# Editing a minibinder against a MerR family regulator

The target is a DNA-binding transcriptional regulator of the MerR family from Fulvimarina manganoxydans.

Target sequence: MDVRGARKSGMLKIGEVAALLRTTPRTLLYYEEQGIIRPAKTSGGTRMFSDMDIRRFAVAYELAGLGVSIRAIRELTAVVETETSPQEAARKLSVMLDGLQDDIRARVKQLERISGDIAEAHRWLEEVGEGENAGVSDGLTIGEAEAATRPILSLIVHQPGAIEDMGKETNSRD

Starting binder sequence: MKKKRKELLKFLKEFAKNILEAEDEGEGDEDEVNAQFSFLAIVLFILIFFRDPDEEDEEEDELFELFLELWIRRRRR

Modelled complex:
Amino acid sequence: MDVRGARKSGMLKIGEVAALLRTTPRTLLYYEEQGIIRPAKTSGGTRMFSDMDIRRFAVAYELAGLGVSIRAIRELTAVVETETSPQEAARKLSVMLDGLQDDIRARVKQLERISGDIAEAHRWLEEVGEGENAGVSDGLTIGEAEAATRPILSLIVHQPGAIEDMGKETNSRD
Amino acid sequence: MKKKRKELLKFLKEFAKNILEAEDEGEGDEDEVNAQFSFLAIVLFILIFFRDPDEEDEEEDELFELFLELWIRRRRR
Repeated sequence: MDVRGARKSGMLKIGEVAALLRTTPRTLLYYEEQGIIRPAKTSGGTRMFSDMDIRRFAVAYELAGLGVSIRAIRELTAVVETETSPQEAARKLSVMLDGLQDDIRARVKQLERISGDIAEAHRWLEEVGEGENAGVSDGLTIGEAEAATRPILSLIVHQPGAIEDMGKETNSRD
Repeated sequence: MKKKRKELLKFLKEFAKNILEAEDEGEGDEDEVNAQFSFLAIVLFILIFFRDPDEEDEEEDELFELFLELWIRRRRR
């Protein structure tokens, strides 16, 4: 049975789903733990993923990539599962989509701040280069150096794993 | 309601095919293609939760096949 036929029949094991979706079994188990997907289990305890499990995972994973929290995704999922009327489900989903829009707006503001930090760092680097060409008498004050490095340090803090090299810096005043 | 849903599904299928064609030709604005894919994902998330559990829908199945193809292609980058 090929992968497409196994998917339609609800016969895919976790490793096959992870390979199909270019993700990991750990991620799939996390989404099961959160209640977003609910694969069936055989009598031997093996998880068998249905086509619906795959659809729910893929769209939920994409929403998480847009910045929607896993909690919000779970709450949206739960609304339909506990729903008593289509009108009430639509109202709750509308409220949750409004919240999503607000979260995205907040993320855009954060990205705009990071862009501004990069622009400040770029200006500082240009000034350092011009000062070197113009001679040594135009050196930076301590306050100017600290202000110019803050945007670069902010970029480093926002990148997981980038902090490993920060321990080499020494504070000349302390 | 079911009639409007079927019309929506047909529209979304064509929308997904256009995204796929734009990626195959390599001529589309990458930011626009990304936004179109995100819109598709949001609408599909909503459709999953308003699905009639008693009704199989071949149009929805075909739409999700197109979505998964696009989704997998985008993860190759």

All structures and binding effects here are computed, and only experiments could confirm them.

## Round 1: leucine 44 to alanine, phenylalanine 49 to valine, phenylalanine 67 to tyrosine

With these three binder edits, predicted affinity rises sharply, and the variant becomes the incumbent. Tyr67, on the binder's third helix, keeps the old packing against target Ala58 and Val59 and adds a hydrogen bond to the Ala58 backbone. On the second helix, Val49 trades target Thr77 and Val80 for Leu76, while position 44 only grazes the target either way. Binder Phe45 also reaches target Leu93. The new bond and the repacking may both help.

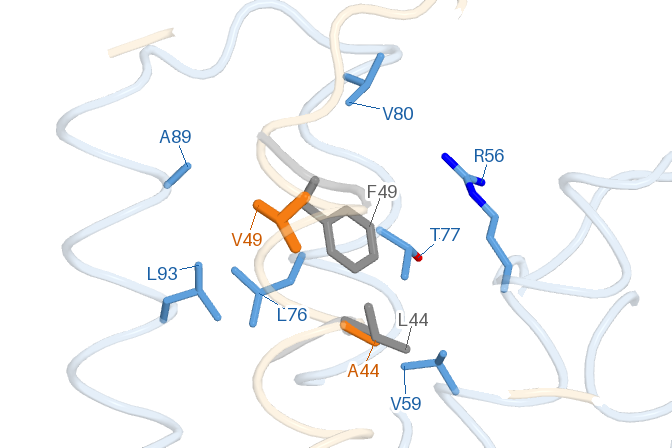
Phenylalanine 49 to valine and leucine 44 to alanine near target Val59, Leu76 and Val80, with old side chains gray, new ones orange and target residues blue. Here and below, any dashes link polar atoms that lie close in one sampled model; a bond that most other predictions lack is treated as absent in the text.

## Round 2: phenylalanine 45 to histidine, arginine 51 to lysine

This pair ranks far below the incumbent, with no reliable binding pose. Binder Phe45 sits in a largely hydrophobic patch that includes target Val59, Leu63, Leu76 and Leu93, where burying a polar histidine could be costly. The loop edit at 51, beside target Met52, may also contribute.

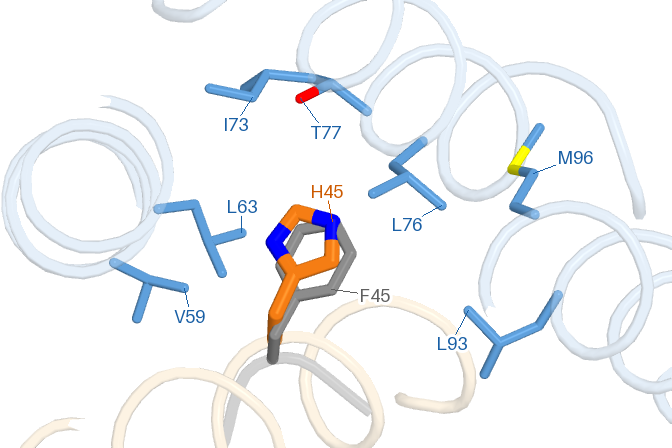
Phenylalanine 45 to histidine among target Val59, Leu63, Leu76 and Leu93.

## Round 3: phenylalanine 45 to leucine, isoleucine 48 to arginine, glutamate 60 to methionine, tyrosine 67 to asparagine

The calculation strongly disfavors this set and cannot place the binder with confidence. Binder Ile48 lies against target Arg55 and Arg56, so an arginine there probably meets repulsion. Methionine cannot keep binder Glu60's salt bridge to Arg55, and the rings at 45 and 67 are gone too, leaving several suspects.

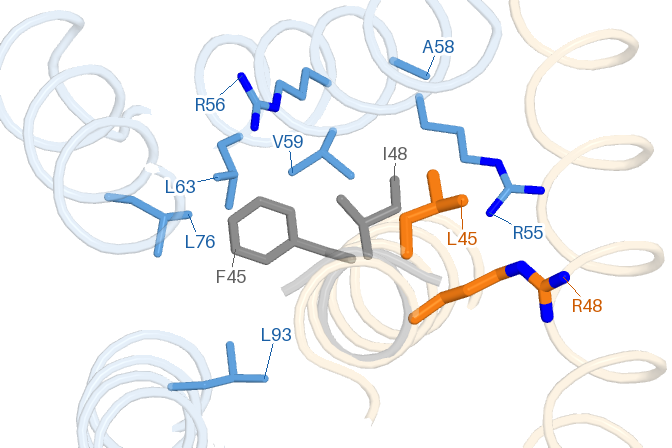
Phenylalanine 45 to leucine and isoleucine 48 to arginine near target Arg55, Arg56, Val59 and Leu63.

## Round 4: alanine 41 to glycine, arginine 74 to glycine

Predicted affinity falls steeply, and no dependable pose emerges. In the incumbent, binder Ala41 rests on target Glu62, which Arg74 only brushes. Both positions are helical, so the flexibility of glycine may cost more than the lost contacts.

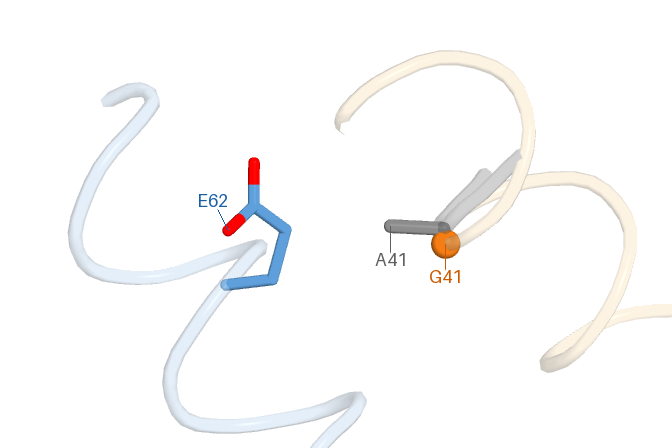
Alanine 41 to glycine beside target Glu62.

## Round 5: isoleucine 48 to leucine, tryptophan 71 to phenylalanine

The variant scores above the incumbent and replaces it. Binder Leu48 keeps target Arg55, Arg56 and Val59 and adds Met52. Phe71 gives up tryptophan's contact with target Phe57 and its hydrogen bond to the Leu21 backbone, but stays on Leu21, Ala58 and Tyr61 and gains Glu62.

Nearby, binder Ile72 reaches target Leu20 and binder Arg75 hydrogen-bonds to target Tyr61, although binder Glu65 loses its salt bridge to target Arg7. The smaller ring may let the third helix settle more closely.

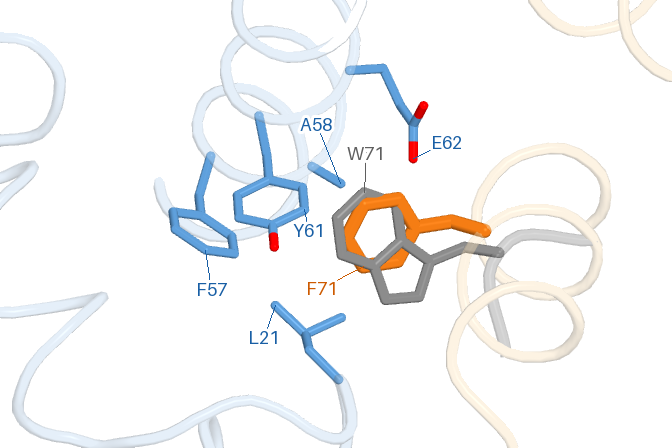
Tryptophan 71 to phenylalanine among target Leu21, Phe57, Ala58, Tyr61 and Glu62.

## Round 6: isoleucine 46 to leucine, valine 49 to alanine, phenylalanine 71 to histidine, arginine 75 to glutamine

Together these edits rank lower. Binder positions 46 and 49 both let go of target Leu93, and His71 loses target Leu21. Gln75 lacks arginine's hydrogen bonds to target Tyr61 and the Arg22 backbone. His71 and Gln75 each bond to target Glu62 instead, apparently too little compensation.

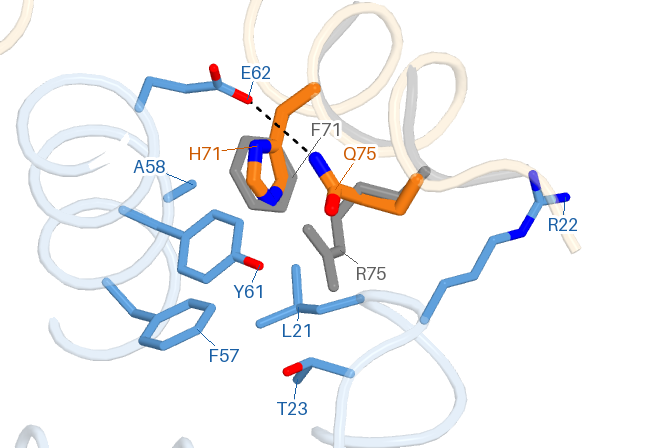
Phenylalanine 71 to histidine and arginine 75 to glutamine near target Leu21, Arg22, Tyr61 and Glu62.

## Round 7: phenylalanine 50 to tyrosine, tyrosine 67 to phenylalanine, leucine 68 to phenylalanine, isoleucine 72 to valine

This combination is computed to be highly unfavorable. Binder Phe50 covers target Pro86, Ala89, Ala90 and Leu93, but tyrosine keeps only Ala90, perhaps because its hydroxyl suits that nonpolar surface poorly. Phe67 drops the backbone hydrogen bond, and Val72 trades target Leu20 for Leu21. Phe68 touches more of the target than leucine does, but its bulk may disturb the fit.

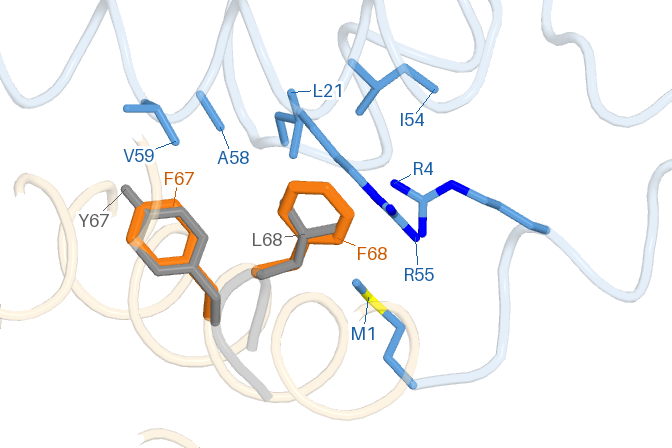
Leucine 68 to phenylalanine and tyrosine 67 to phenylalanine near target Leu21, Ile54, Ala58 and Val59.

## Round 8: phenylalanine 37 to leucine, arginine 51 to lysine, aspartate 61 to glutamate

The result scores below the incumbent. Each new residue keeps its main target partner: Leu37 on Glu62, Lys51 on Met52, and Glu61 paired with Arg55. Binder Glu60 does lose its salt bridge to Arg55, but the contacts offer no clear explanation.

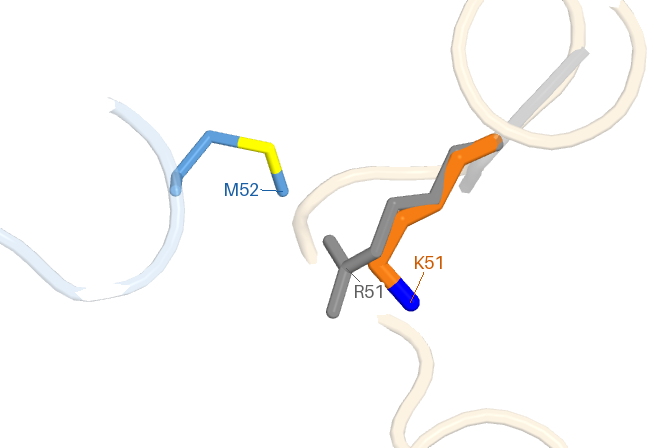
Arginine 51 to lysine beside target Met52.

## Round 9: asparagine 18 to glutamate, phenylalanine 50 to leucine

Predicted affinity falls. Binder position 18, on the first helix, makes no lasting target contact in either form. Leu50 retains target Leu93 but loses Pro86, Ala89 and Ala90, so reduced nonpolar coverage is the likelier cause.

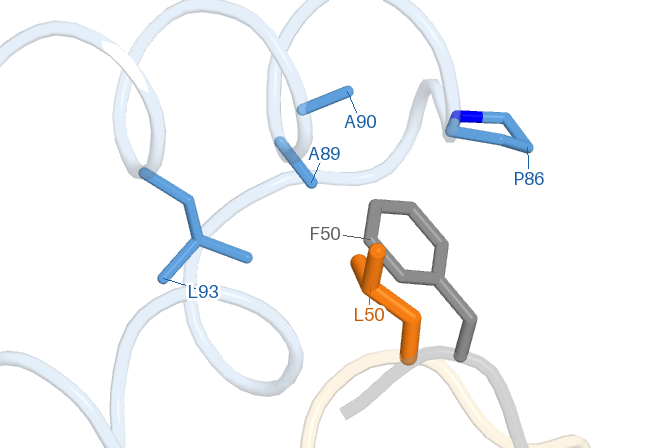
Phenylalanine 50 to leucine beside target Pro86, Ala89, Ala90 and Leu93.

## Round 10: isoleucine 42 to alanine, phenylalanine 64 to methionine, leucine 68 to isoleucine, phenylalanine 71 to glutamine

These edits rank much lower and leave the binder's placement uncertain. The original residues rest on target Leu66, Arg55, Ile54 and the surface around Tyr61, respectively. Disturbing four packing sites across two helices may be too much, particularly with polar glutamine replacing a ring.

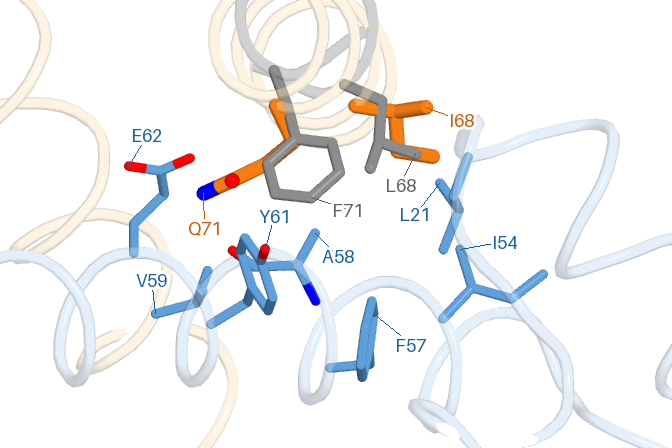
Phenylalanine 71 to glutamine and leucine 68 to isoleucine, overlaid on the incumbent's pose near target Leu21, Ile54 and Tyr61.

## Round 11: phenylalanine 11 to glutamate, alanine 41 to threonine, phenylalanine 45 to alanine, glutamate 65 to aspartate

The calculation favors this set, which becomes the incumbent. Binder Ala45 surrenders most of phenylalanine's hydrophobic contacts, while Thr41 adds target Leu63 alongside Glu62. Asp65 packs against target Val3 and Arg7 and forms a salt bridge with Arg7, as binder Asp61 now does too. Position 11 stays off the interface.

The paired charges may outweigh the losses, which include binder Glu60's salt bridge and Tyr67's hydrogen bond. The large ring at 45 is evidently dispensable in this setting, though its removal need not be what helps.

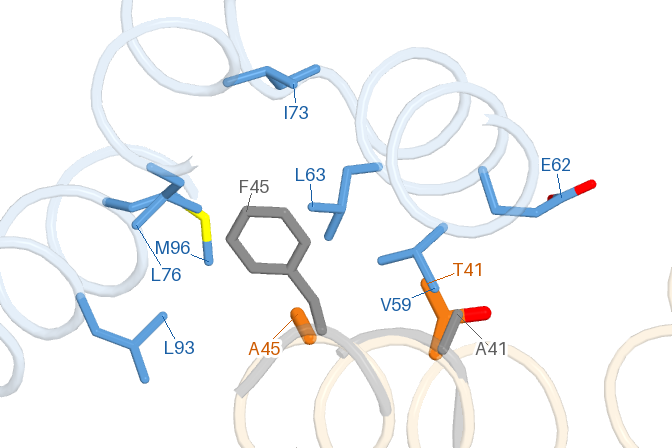
Phenylalanine 45 to alanine and alanine 41 to threonine near target Val59, Glu62, Leu63 and Leu93.

## Round 12: phenylalanine 37 to glutamate, arginine 51 to histidine, glutamate 69 to glutamine

The variant ranks lower. Binder Glu37 leaves target Glu62, plausibly repelled by its charge, and Gln69 leaves target Val3. His51 stays on target Met52 and eases the like-charge encounter with Arg55, but binder Asp61 loses its bridge to target Arg7.

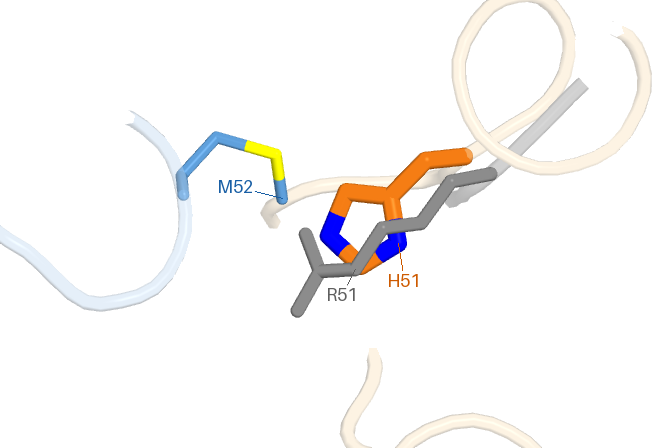
Arginine 51 to histidine beside target Met52.

## Round 13: serine 38 to aspartate, alanine 44 to arginine, arginine 51 to tyrosine, phenylalanine 64 to alanine

Here predicted affinity drops a long way. Binder Arg44 brings positive charge near target Arg55, Ala64 offers that arginine less surface than a ring does, and binder Leu48 loses both Arg55 and Arg56. Asp38 still touches target Leu66, now putting a charge against a nonpolar side chain, while Tyr51 keeps target Met52. Either misplaced charge could contribute.

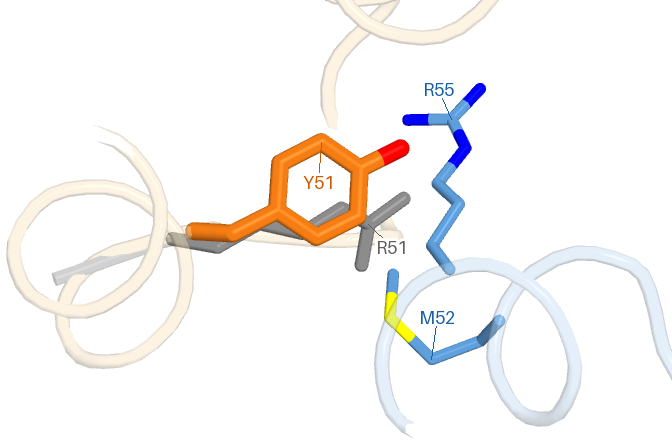
Arginine 51 to tyrosine near target Met52 and Arg55.

## Round 14: phenylalanine 50 to isoleucine, phenylalanine 64 to methionine, glutamate 69 to isoleucine, arginine 76 to phenylalanine

The set is computed to be unfavorable. Binder Ile50 loses target Ala89 and Ala90, although Val49 picks them up. Met64 stays on target Arg55, and Phe76 settles against target Arg22. The cost may lie where binder Ile69 and Asp65 leave target Val3 and Asp61 parts from target Arg7.

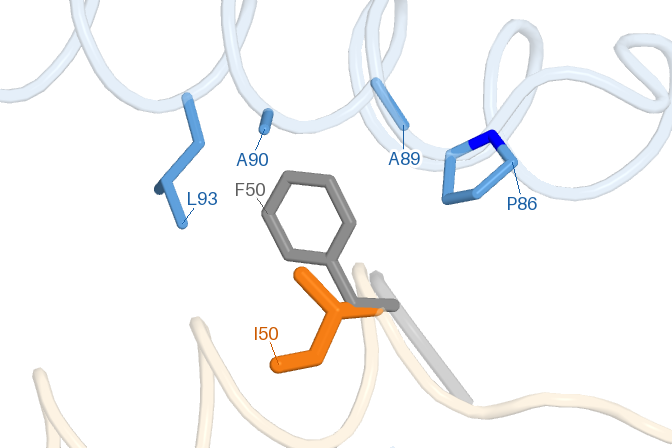
Phenylalanine 50 to isoleucine near target Pro86, Ala89, Ala90 and Leu93.

## Round 15: phenylalanine 37 to methionine, isoleucine 42 to valine, aspartate 61 to asparagine, tyrosine 67 to asparagine

This variant scores far below the incumbent. Neutral Asn61 exchanges salt bridges with target Arg7 and Arg55 for a hydrogen bond to Arg55. Met37 loses target Glu62, Val42 loses target Leu97, and Asn67 only skims target Val59. All four edits weaken a contact, so the cost is probably shared.

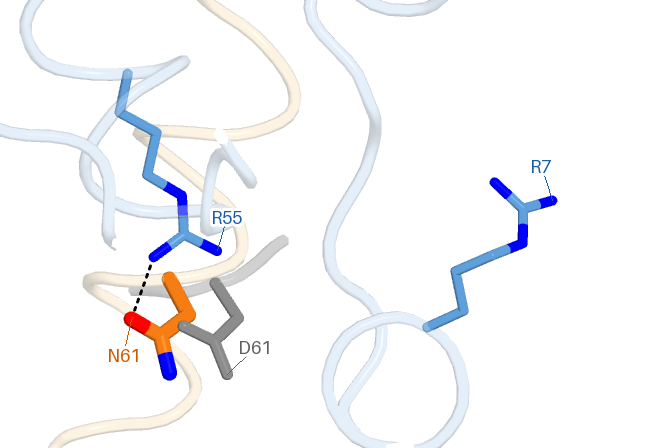
Aspartate 61 to asparagine near target Arg7 and Arg55.

## Round 16: aspartate 65 to asparagine, phenylalanine 71 to aspartate, arginine 75 to lysine

The calculation heavily disfavors these edits. Binder Asp71 abandons target Leu21, Ala58 and Tyr61 and sets a negative charge beside Glu62, a likely source of repulsion. Both binder salt bridges to target Arg7 vanish. Lys75 bonds to the target backbone at Leu21 instead of Arg22 and loses the hydrogen bond to Tyr61.

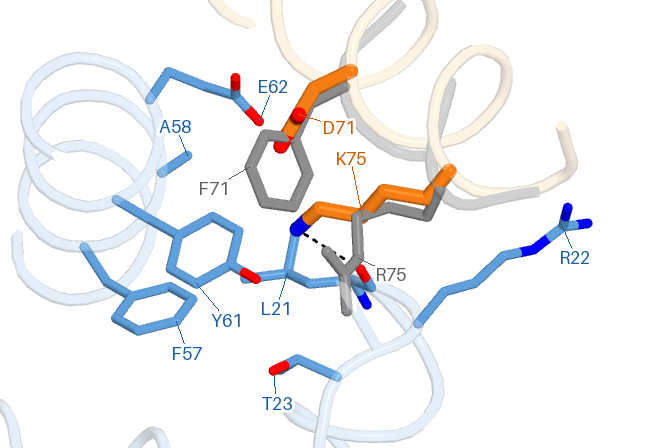
Arginine 75 to lysine and phenylalanine 71 to aspartate near target Leu21, Arg22, Tyr61 and Glu62.

## Round 17: isoleucine 46 to tryptophan, arginine 73 to tryptophan

The pair ranks lower. Binder Trp46 touches target Leu93 just as isoleucine does, and position 73 has no persistent target contact before or after. The added bulk finds no new partners, and the contacts leave the decline unexplained.

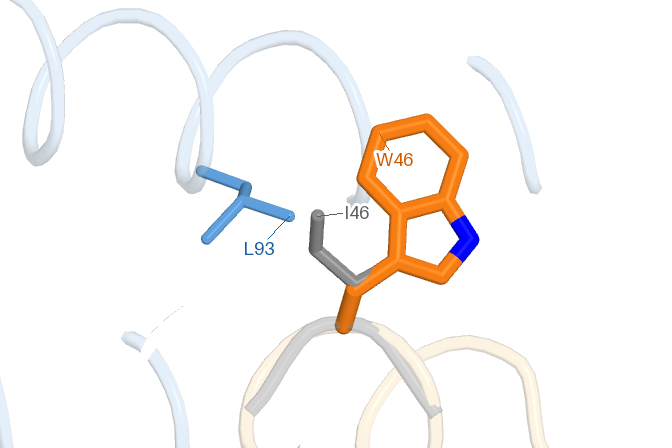
Isoleucine 46 to tryptophan beside target Leu93.

## Round 18: phenylalanine 37 to methionine, arginine 51 to lysine, aspartate 61 to glutamate, leucine 68 to phenylalanine

Predicted affinity falls substantially. Binder Met37 and Lys51 keep their partners, but Glu61 loses both of aspartate's salt bridges despite having the same charge. Phe68 spreads over target Arg7, Ile54, Arg55 and Ala58, while binder Ile72 loses target Leu20 and Leu21. As in round 7, the ring may be nudging the helix out of place.

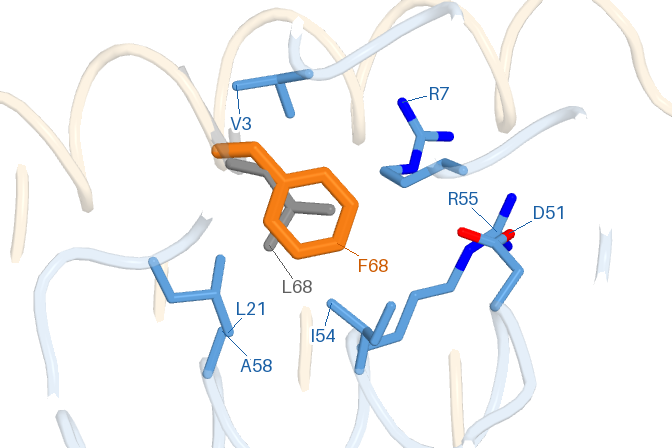
Leucine 68 to phenylalanine among target Val3, Arg7, Ile54, Arg55 and Ala58.

## What the predictions favor

The best design is the round 11 incumbent, which carries the edits of rounds 1, 5 and 11. It ranks far above the start and has a confidently predicted interface.

Final binder sequence: MKKKRKELLKELKEFAKNILEAEDEGEGDEDEVNAQFSFLTIVAAILLVFRDPDEEDEEEDELFDLYLELFIRRRRR

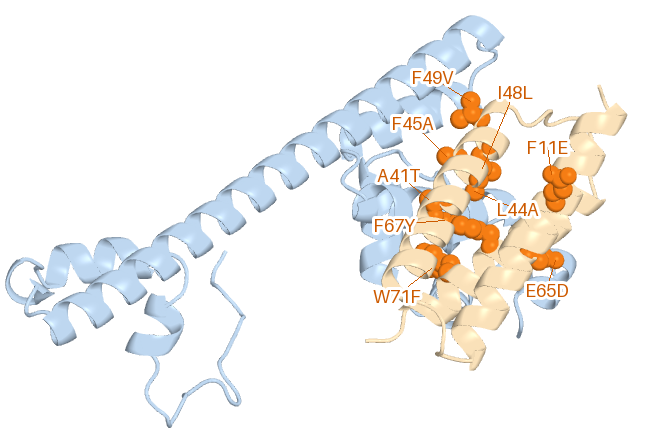
The final complex, with the target pale blue, the binder pale orange and side chains that differ from the start as orange spheres.

Every round combines edits, so preferences at single positions are inferences. On the binder's second helix, the predictions favor mostly nonpolar packing: Phe37 and Thr41 by target Glu62, Ile42 on Leu97, Ile46 on Leu93, Leu48 between Met52 and Val59, and Phe50 over Ala89 and Ala90. Alanine suffices at 44, and also at 45 in the company of Thr41 and Asp65.

On the third helix, they favor short acidic side chains at binder 61 and 65, with both facing target Arg7 and Asp61 also reaching Arg55. Rings suit 64, 67 and 71, against target Arg55, Ala58 and Tyr61. Aliphatic Leu68 and Ile72 cover target Ile54 and Leu21, and binder Arg75 supplies hydrogen bonds to target Tyr61 and the Arg22 backbone.

The disfavored variants suggest avoiding added positive charge near target Arg55, acidic residues beside target Glu62, glycine within the binder's helices, a bulky ring at 68, and small or polar replacements for the rings at 50, 67 and 71.